Scientist: The binder, a nanobody, covers a strand and the neighbouring helices of a PqqD family protein from an uncultured Acetatifactor species. Both chains are numbered sequentially, without an antibody numbering scheme.

Target: MTYKKNNCMEATMLDEETLMLTDSEKETTFILNSMMLFIWNHCDEESFCKEPVEFIRKQFDTDDIEDAEIKNDVQDALTQLLDNEIILRMSNNI

Starting nanobody: QVQLVESGGGSAQPGGSLRLSCAVSGSISSLKAAGWFRQAPGKQRELVARIYTGTGETNYADSVKGRFTISRDNGWNTVYLQSNSLKPEDSAVYYCNVNAVTSGGGIQIFYWGQGTQVTVSS

A model of the two together, with the target as the first chain:
Amino acid sequence: MTYKKNNCMEATMLDEETLMLTDSEKETTFILNSMMLFIWNHCDEESFCKEPVEFIRKQFDTDDIEDAEIKNDVQDALTQLLDNEIILRMSNNI
Amino acid sequence: QVQLVESGGGSAQPGGSLRLSCAVSGSISSLKAAGWFRQAPGKQRELVARIYTGTGETNYADSVKGRFTISRDNGWNTVYLQSNSLKPEDSAVYYCNVNAVTSGGGIQIFYWGQGTQVTVSS
């Protein structure tokens, strides 16, 4: 399963690690931290979605973090992005 | 789905008062602050007043200190702006704003109302 960015939102980088998203229809602004920005950027990549722990370990220093903790953090982040419609589910193959 | 609806705007004479209200509906997980912003024609939107949920601390624009008071009900279902000693320079569209953070902490959310017009005759 992969995701896609919600194209109805206007994206503006505030700095190298912070993204602002504006949803004019709901009159809502979101500020994503560096972790959320990273996930938003890669949410449509099958390699990230299939093996998030391995993908994260290649990009960040996570030597002292357990695989289960990384997996839970990614799942929590995806849930936050989905609940606010910042990302959208792509259909699973039937 | 969170919605903010302002009311209480309208016309006033200089020295008059208006009480603005902002009805907050929907579920907000980690409410951090509520506030009022305003925008006059040709100007940028500016902070008028803000109140923080944790400390109860308030912050006011210098131009309204001593004249405007932000408050809220106990449940944060309504946020108020008591606007006294109104001046023509206070004429603007007033926007309610609520700042929240997702339960996971990674996303700040700013909800905006559609605004209510305040007009103080010159």

How do they meet?

Colleague: Every structure and binding effect here is a computational prediction, with no experimental measurement behind it. The binder's CDR3 and framework Trp112 run along the target's Glu27 to Asn33, pairing through backbone hydrogen bonds. CDR3 also reaches the target's Met36, Gln80, Leu81 and Ile86. Each round alters the baseline, the best binder so far.

Scientist: First comes T53A/S103P. Neither Thr53 in CDR2 nor Ser103 in CDR3 steadily touches the target. What happens?

Colleague: Predicted affinity increases, making this the baseline. Pro103's backbone hydrogen-bonds to the target's Gln80, while Gly106 loses its bond to that residue. Proline may steady the loop, though Ala53, still without contacts, could contribute.

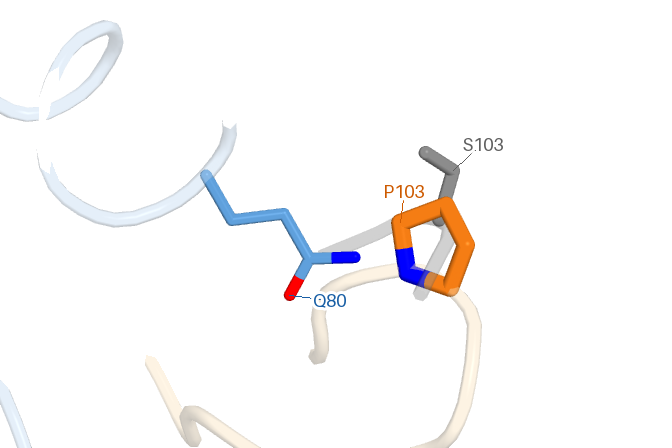
S103P beside Gln80, with the old side chain gray, the new one orange and target residues blue. These views use one predicted model apiece and draw its polar contacts as dashes; the description keeps to bonds found in a majority of the models.

Scientist: And P103L/I109L/F110Y? Besides Pro103's bond, this involves Ile109, against the target's Phe30, and Phe110, which pairs with Thr29's backbone and rests on Thr29 and Ile31.

Colleague: That is a large predicted loss, with no reliable binding pose. Reshaping neighbouring strand residues may spoil their fit, but no substitution can be singled out.

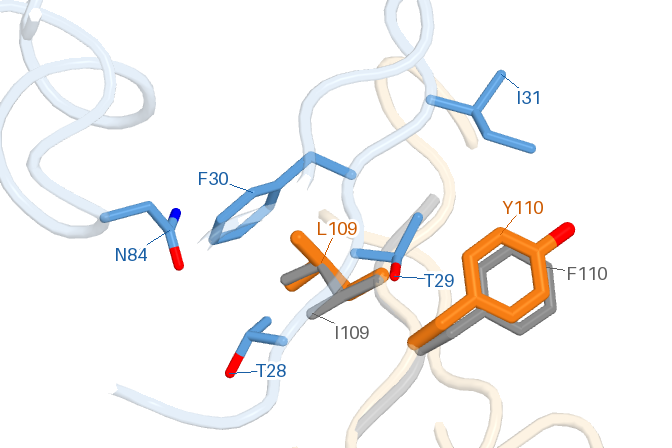
F110Y and I109L overlaid on the baseline pose, by target residues Thr28 to Ile31 and Asn84.

Scientist: What about S30N/K32E, at two CDR1 positions with no lasting target contact?

Colleague: The pair is predicted to be beneficial and joins the baseline. Neither new residue engages the target, so contacts don't explain it.

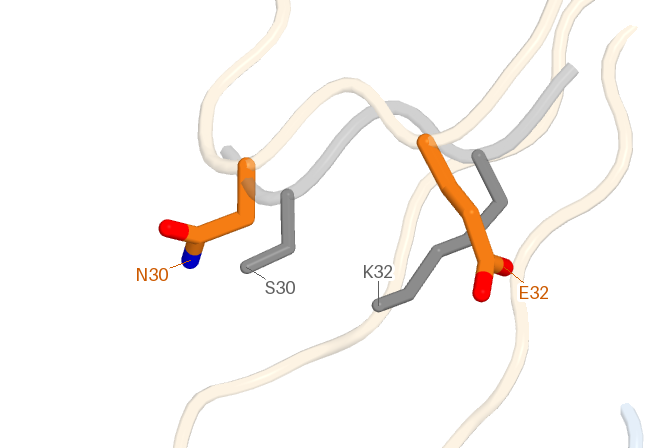
S30N and K32E, with no target residue near enough to draw.

Scientist: In Q108V/Y111Q, Gln108 starts out backbone-paired with the target's Ile31, and Tyr111 lies against Thr28.

Colleague: Predicted affinity decreases sharply, and the binder has no dependable placement. Valine generally suits strands, so losing Tyr111's ring or Gln108's longer side chain may matter more than backbone preference.

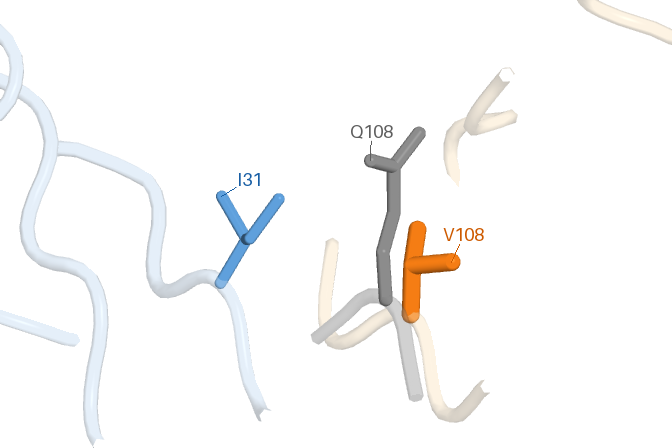
Q108V beside the target's Ile31.

Scientist: How does I107R/F110K fare? Ile107 nestles among the target's Phe30, Met36, Gln80, Leu81 and Ile86, and Phe110 covers Ile31.

Colleague: It is predicted to be strongly deleterious, leaving no convincing pose. Both substitutions bring charge to largely hydrophobic surfaces, where shedding water is probably costly.

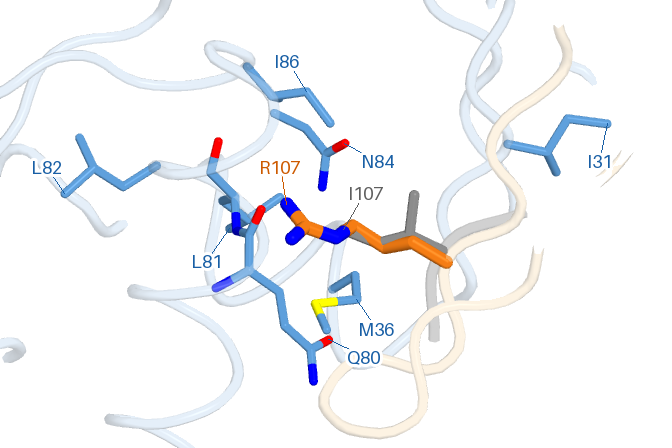
I107R overlaid on the baseline pose, among target residues including Met36, Leu81 and Ile86.

Scientist: Take N99Q/A100S/P103H. Of these CDR3 residues, only Pro103 holds the target, through its backbone bond to Gln80.

Colleague: This brings a predicted gain, and all three carry forward. His103 keeps that bond, while Gln99 and Ser100 make no steady contact. The loop's shape might benefit, but the contacts offer no explanation.

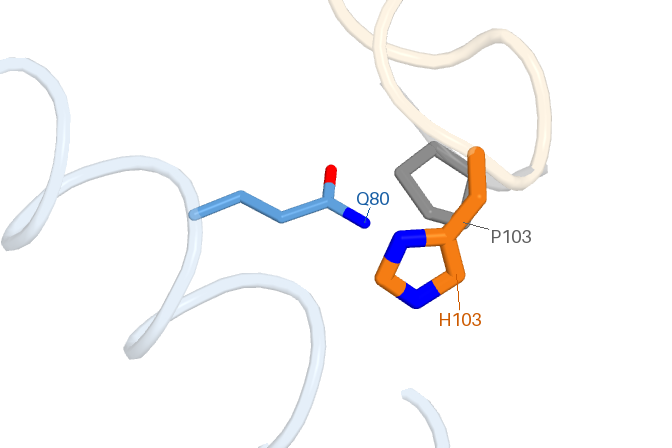
P103H beside the target's Gln80.

Scientist: Now G106S/I107R. Gly106 pairs with the backbone of the target's Asn33, next to Ile107 in its hydrophobic pocket.

Colleague: The predicted loss is large, and the complex is uncertain. Arginine again seems ill-suited to the pocket, and serine may restrict a bend that glycine allows.

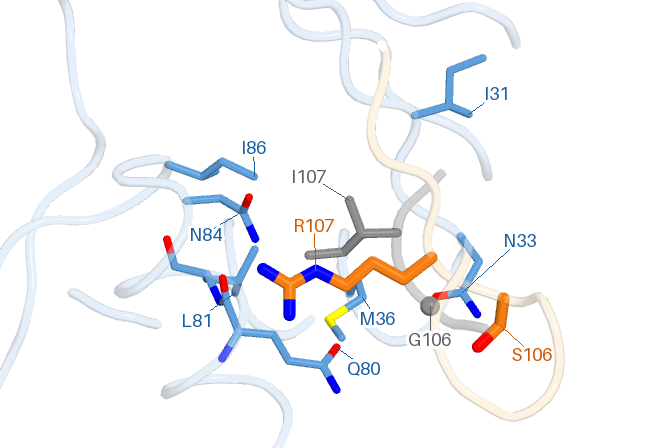
I107R and G106S overlaid on the baseline pose, near target residues including Asn33, Met36 and Leu81.

Scientist: G106R/I109N leaves Ile107 alone, changing the residues that meet the target's Asn33 and Phe30.

Colleague: Predicted affinity decreases steeply, without a trustworthy pose. Arginine could crowd the bend, and polar asparagine is probably a poor partner for Phe30's ring.

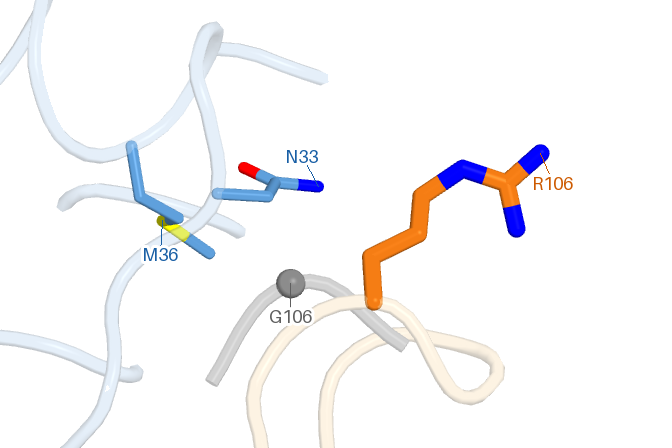
G106R overlaid on the baseline pose, by the target's Asn33 and Met36.

Scientist: What of I107V/Q108R/Y111F, at the residues that fill the pocket, pair with the target's Ile31 and lean on Thr28?

Colleague: Together they are predicted to be highly deleterious. Arg108 and Phe111 retain the old contacts. Val107 touches the target's Phe30, Leu32 and Met36 but misses Gln80, Leu81 and Ile86, suggesting it is too short to span the pocket.

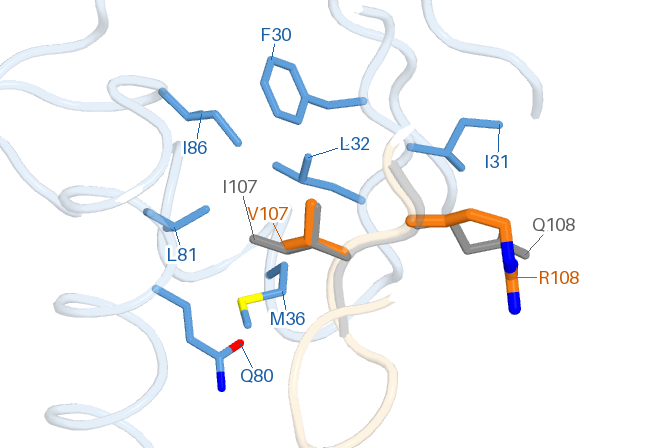
I107V and Q108R with target residues Phe30 to Leu32, Met36, Gln80, Leu81 and Ile86.

Scientist: Next is T102N/G105S/I109F. Thr102 hydrogen-bonds to and rests against the target's Gln80, Gly105 grazes Asn33, and Ile109 meets Phe30.

Colleague: A large predicted loss follows, with no well-defined pose. Each replacement is bigger, so crowding is plausible, though its location is unclear.

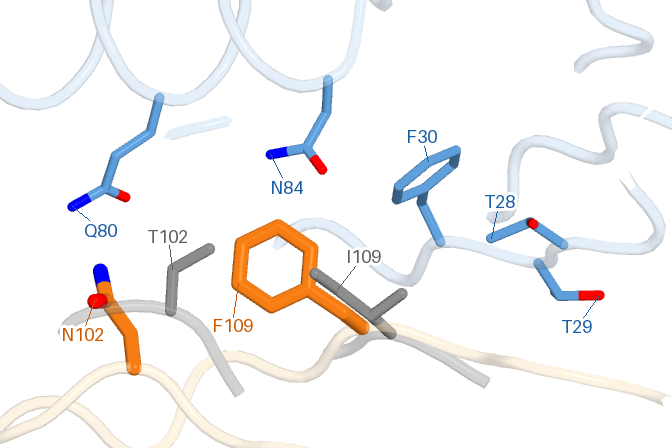
I109F and T102N overlaid on the baseline pose, by the target's Thr28 to Phe30, Gln80 and Asn84.

Scientist: And H103W/F110I? His103 has the backbone bond to the target's Gln80, and Phe110 lies over Thr29 and Ile31.

Colleague: Predicted affinity decreases greatly. Both backbone bonds survive, and Ile110 touches Thr29 but not Ile31. The binder's Gln108 now meets Ile31, and its Gln114 hydrogen-bonds to Glu27. Tryptophan's bulk or the missing phenyl ring could be responsible.

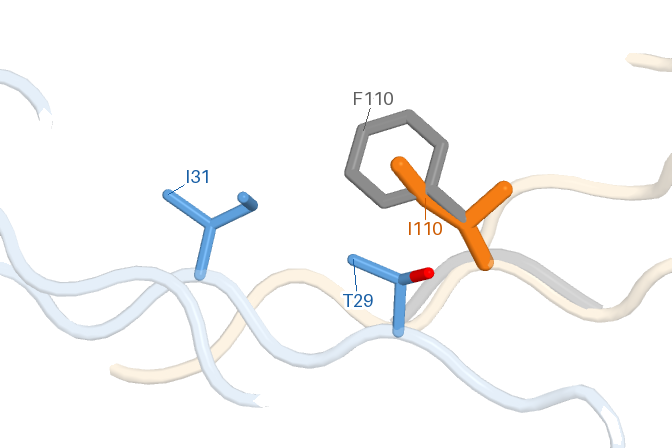
F110I with the target's Thr29 and Ile31.

Scientist: Q108M/I109S/F110S changes three consecutive residues lying along the target's Thr29 to Ile31.

Colleague: It is predicted to be severely deleterious. The binder sits differently, with Met108 against the target's Ile31, Leu32 and Asn33, both serines disengaged, and the backbone bonds at 108 and 110 gone. Hydrophobic side chains probably help keep the strands aligned.

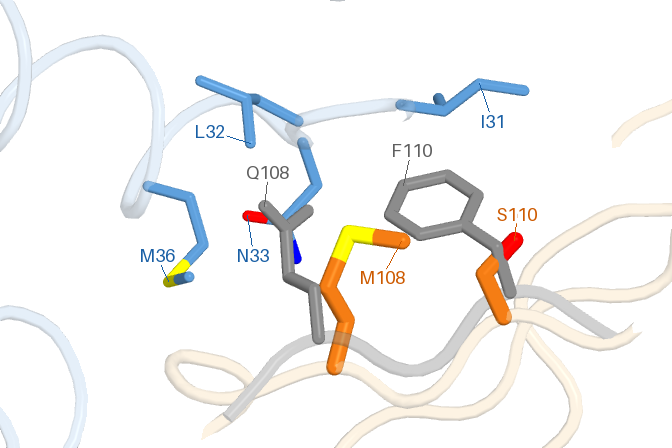
Q108M and F110S by the target's Ile31 to Asn33 and Met36, with the baseline binder overlaid on the new pose.

Scientist: E32K/H103P restores two earlier residues. The binder's Glu32 has no steady contact, and His103 bonds to the target's Gln80.

Colleague: That gives a predicted loss. Pro103 keeps the bond and Lys32 stays off the target, so contacts don't reveal why. At least one of Glu32 and His103 appears useful.

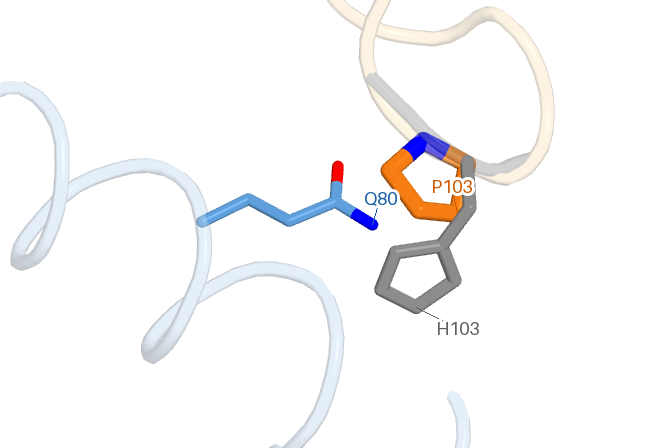
H103P next to the target's Gln80.

Scientist: How about F110W/Y111D, replacing the rings on the target's Thr29 and Ile31, and on Thr28?

Colleague: Predicted affinity decreases markedly. Trp110 retains the backbone bond and the Ile31 contact, while Asp111 hydrogen-bonds to Thr28. That bond may not repay the lost aromatic packing, particularly with the target's acidic Glu27 nearby, though tryptophan could also fit poorly.

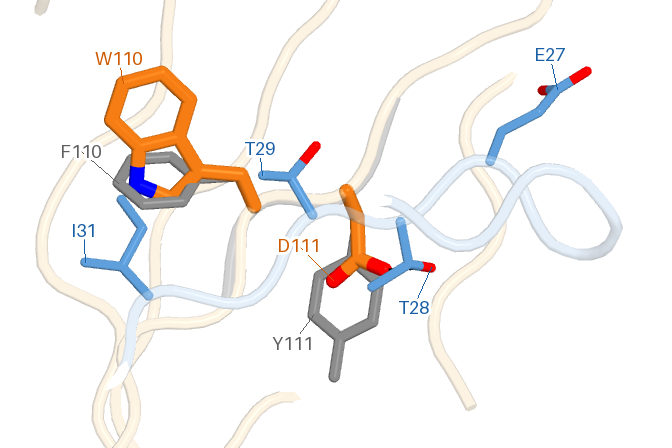
F110W and Y111D with the target's Glu27 to Thr29 and Ile31.

Scientist: Then Q108V/I109S, where the old residues pair with the target's Ile31 and press on Phe30?

Colleague: The predicted loss is substantial, although both contacts persist. Serine presumably buries less of Phe30, but valine at 108 has now featured in two large predicted losses and may share the blame.

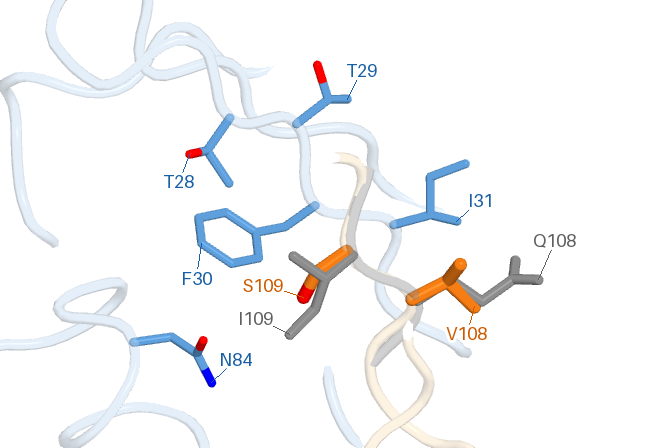
I109S and Q108V along the target's Thr28 to Ile31, with Asn84.

Scientist: In G105D/I107V, Gly105 only brushes the target's Asn33, while Ile107 spans the pocket.

Colleague: This pair is predicted to be deleterious. Asp105 hardly reaches Asn33 either, and Val107 again trades Gln80, Leu81 and Ile86 for Leu32. The repeat suggests isoleucine's extra carbon matters, though valine is never tested alone.

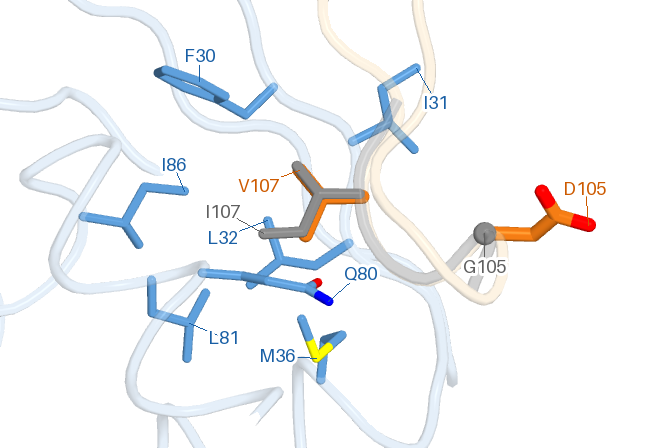
I107V and G105D near target residues including Phe30, Leu32, Met36 and Leu81.

Scientist: What does T102S/F110I do? Thr102 bonds to and touches the target's Gln80, and Phe110 covers Thr29 and Ile31.

Colleague: It is predicted to be neutral, so the baseline stands. Ser102 and Ile110 keep their hydrogen bonds but lose the packing, and His103's bond disappears. Gln108 moves onto the target's Ile31, perhaps compensating. Since F110I is tolerated here, Trp103 becomes the likelier cause of the predicted loss with H103W/F110I.

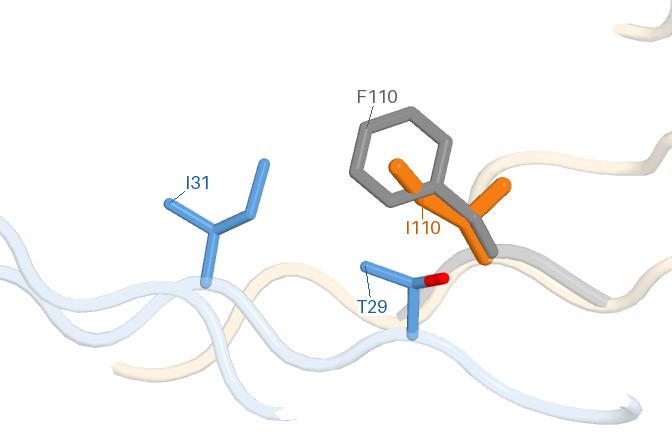
F110I alongside the target's Thr29 and Ile31.

Scientist: Consider H103W/I107H/F110Y, at the backbone bond to the target's Gln80, the pocket, and the contact with Thr29 and Ile31.

Colleague: Predicted affinity decreases heavily, and no credible pose emerges. Histidine's polar ring probably mismatches the pocket, and Trp103 is already suspect.

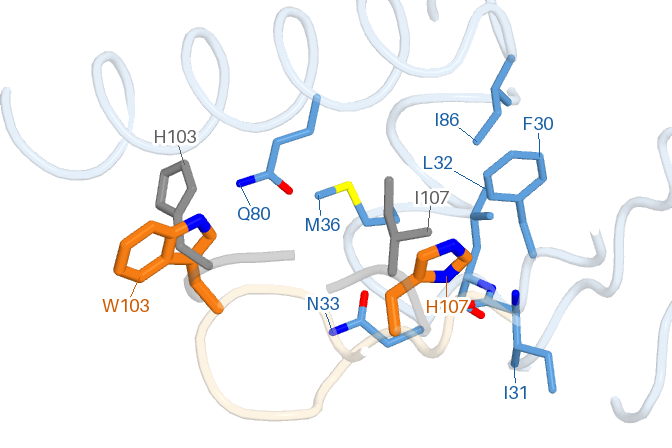
H103W and I107H overlaid on the baseline pose, near target residues including Phe30, Met36 and Gln80.

Scientist: And T102Q/G105Y, at the hydrogen bond to the target's Gln80 and the glancing contact with Asn33?

Colleague: The result is a large predicted loss, with the placement unresolved. Glutamine may overshoot the short hydroxyl's position, and tyrosine may crowd the turn.

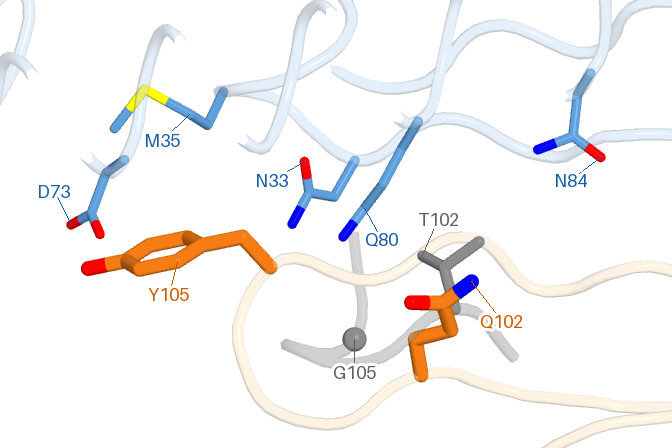
G105Y and T102Q overlaid on the baseline pose, by the target's Asn33, Met35, Asp73, Gln80 and Asn84.

Scientist: Which design is best overall?

Colleague: The baseline from round six, carrying S30N/K32E/T53A/N99Q/A100S/S103H. Its modelled interface is confident, and its predicted affinity is far above the starting design's.

Final nanobody: QVQLVESGGGSAQPGGSLRLSCAVSGSISNLEAAGWFRQAPGKQRELVARIYAGTGETNYADSVKGRFTISRDNGWNTVYLQSNSLKPEDSAVYYCNVQSVTHGGGIQIFYWGQGTQVTVSS

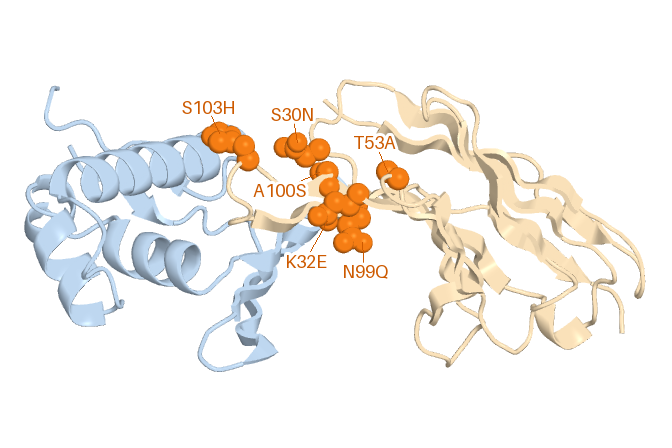
The final complex, with the target pale blue, the binder pale orange and side chains that differ from the start as orange spheres.

Scientist: So what does this target want from a binder?

Colleague: The predictions favor backbone pairing from the binder's Gly106, Gln108, Phe110 and Trp112 to the target's Asn33, Ile31, Thr29 and Glu27, respectively. They favor isoleucine at 107, filling the hydrophobic pocket between strand and helices, and at 109, against Phe30. Tyrosine suits 111 and phenylalanine suits 110, although isoleucine can be tolerated there. Facing the target's Gln80, they favor a small hydroxyl side chain at 102 and histidine at 103, with glycines at 105 and 106 for the turn.

They disfavor charged, polar or shorter residues at 107, polar or bulky ones at 109, replacing Gln108, and tryptophan at 103. Substitutions always come in groups, so these preferences are inferences. Every predicted gain leaves the paired strand's sequence intact and changes only position 103 or residues without steady target contacts.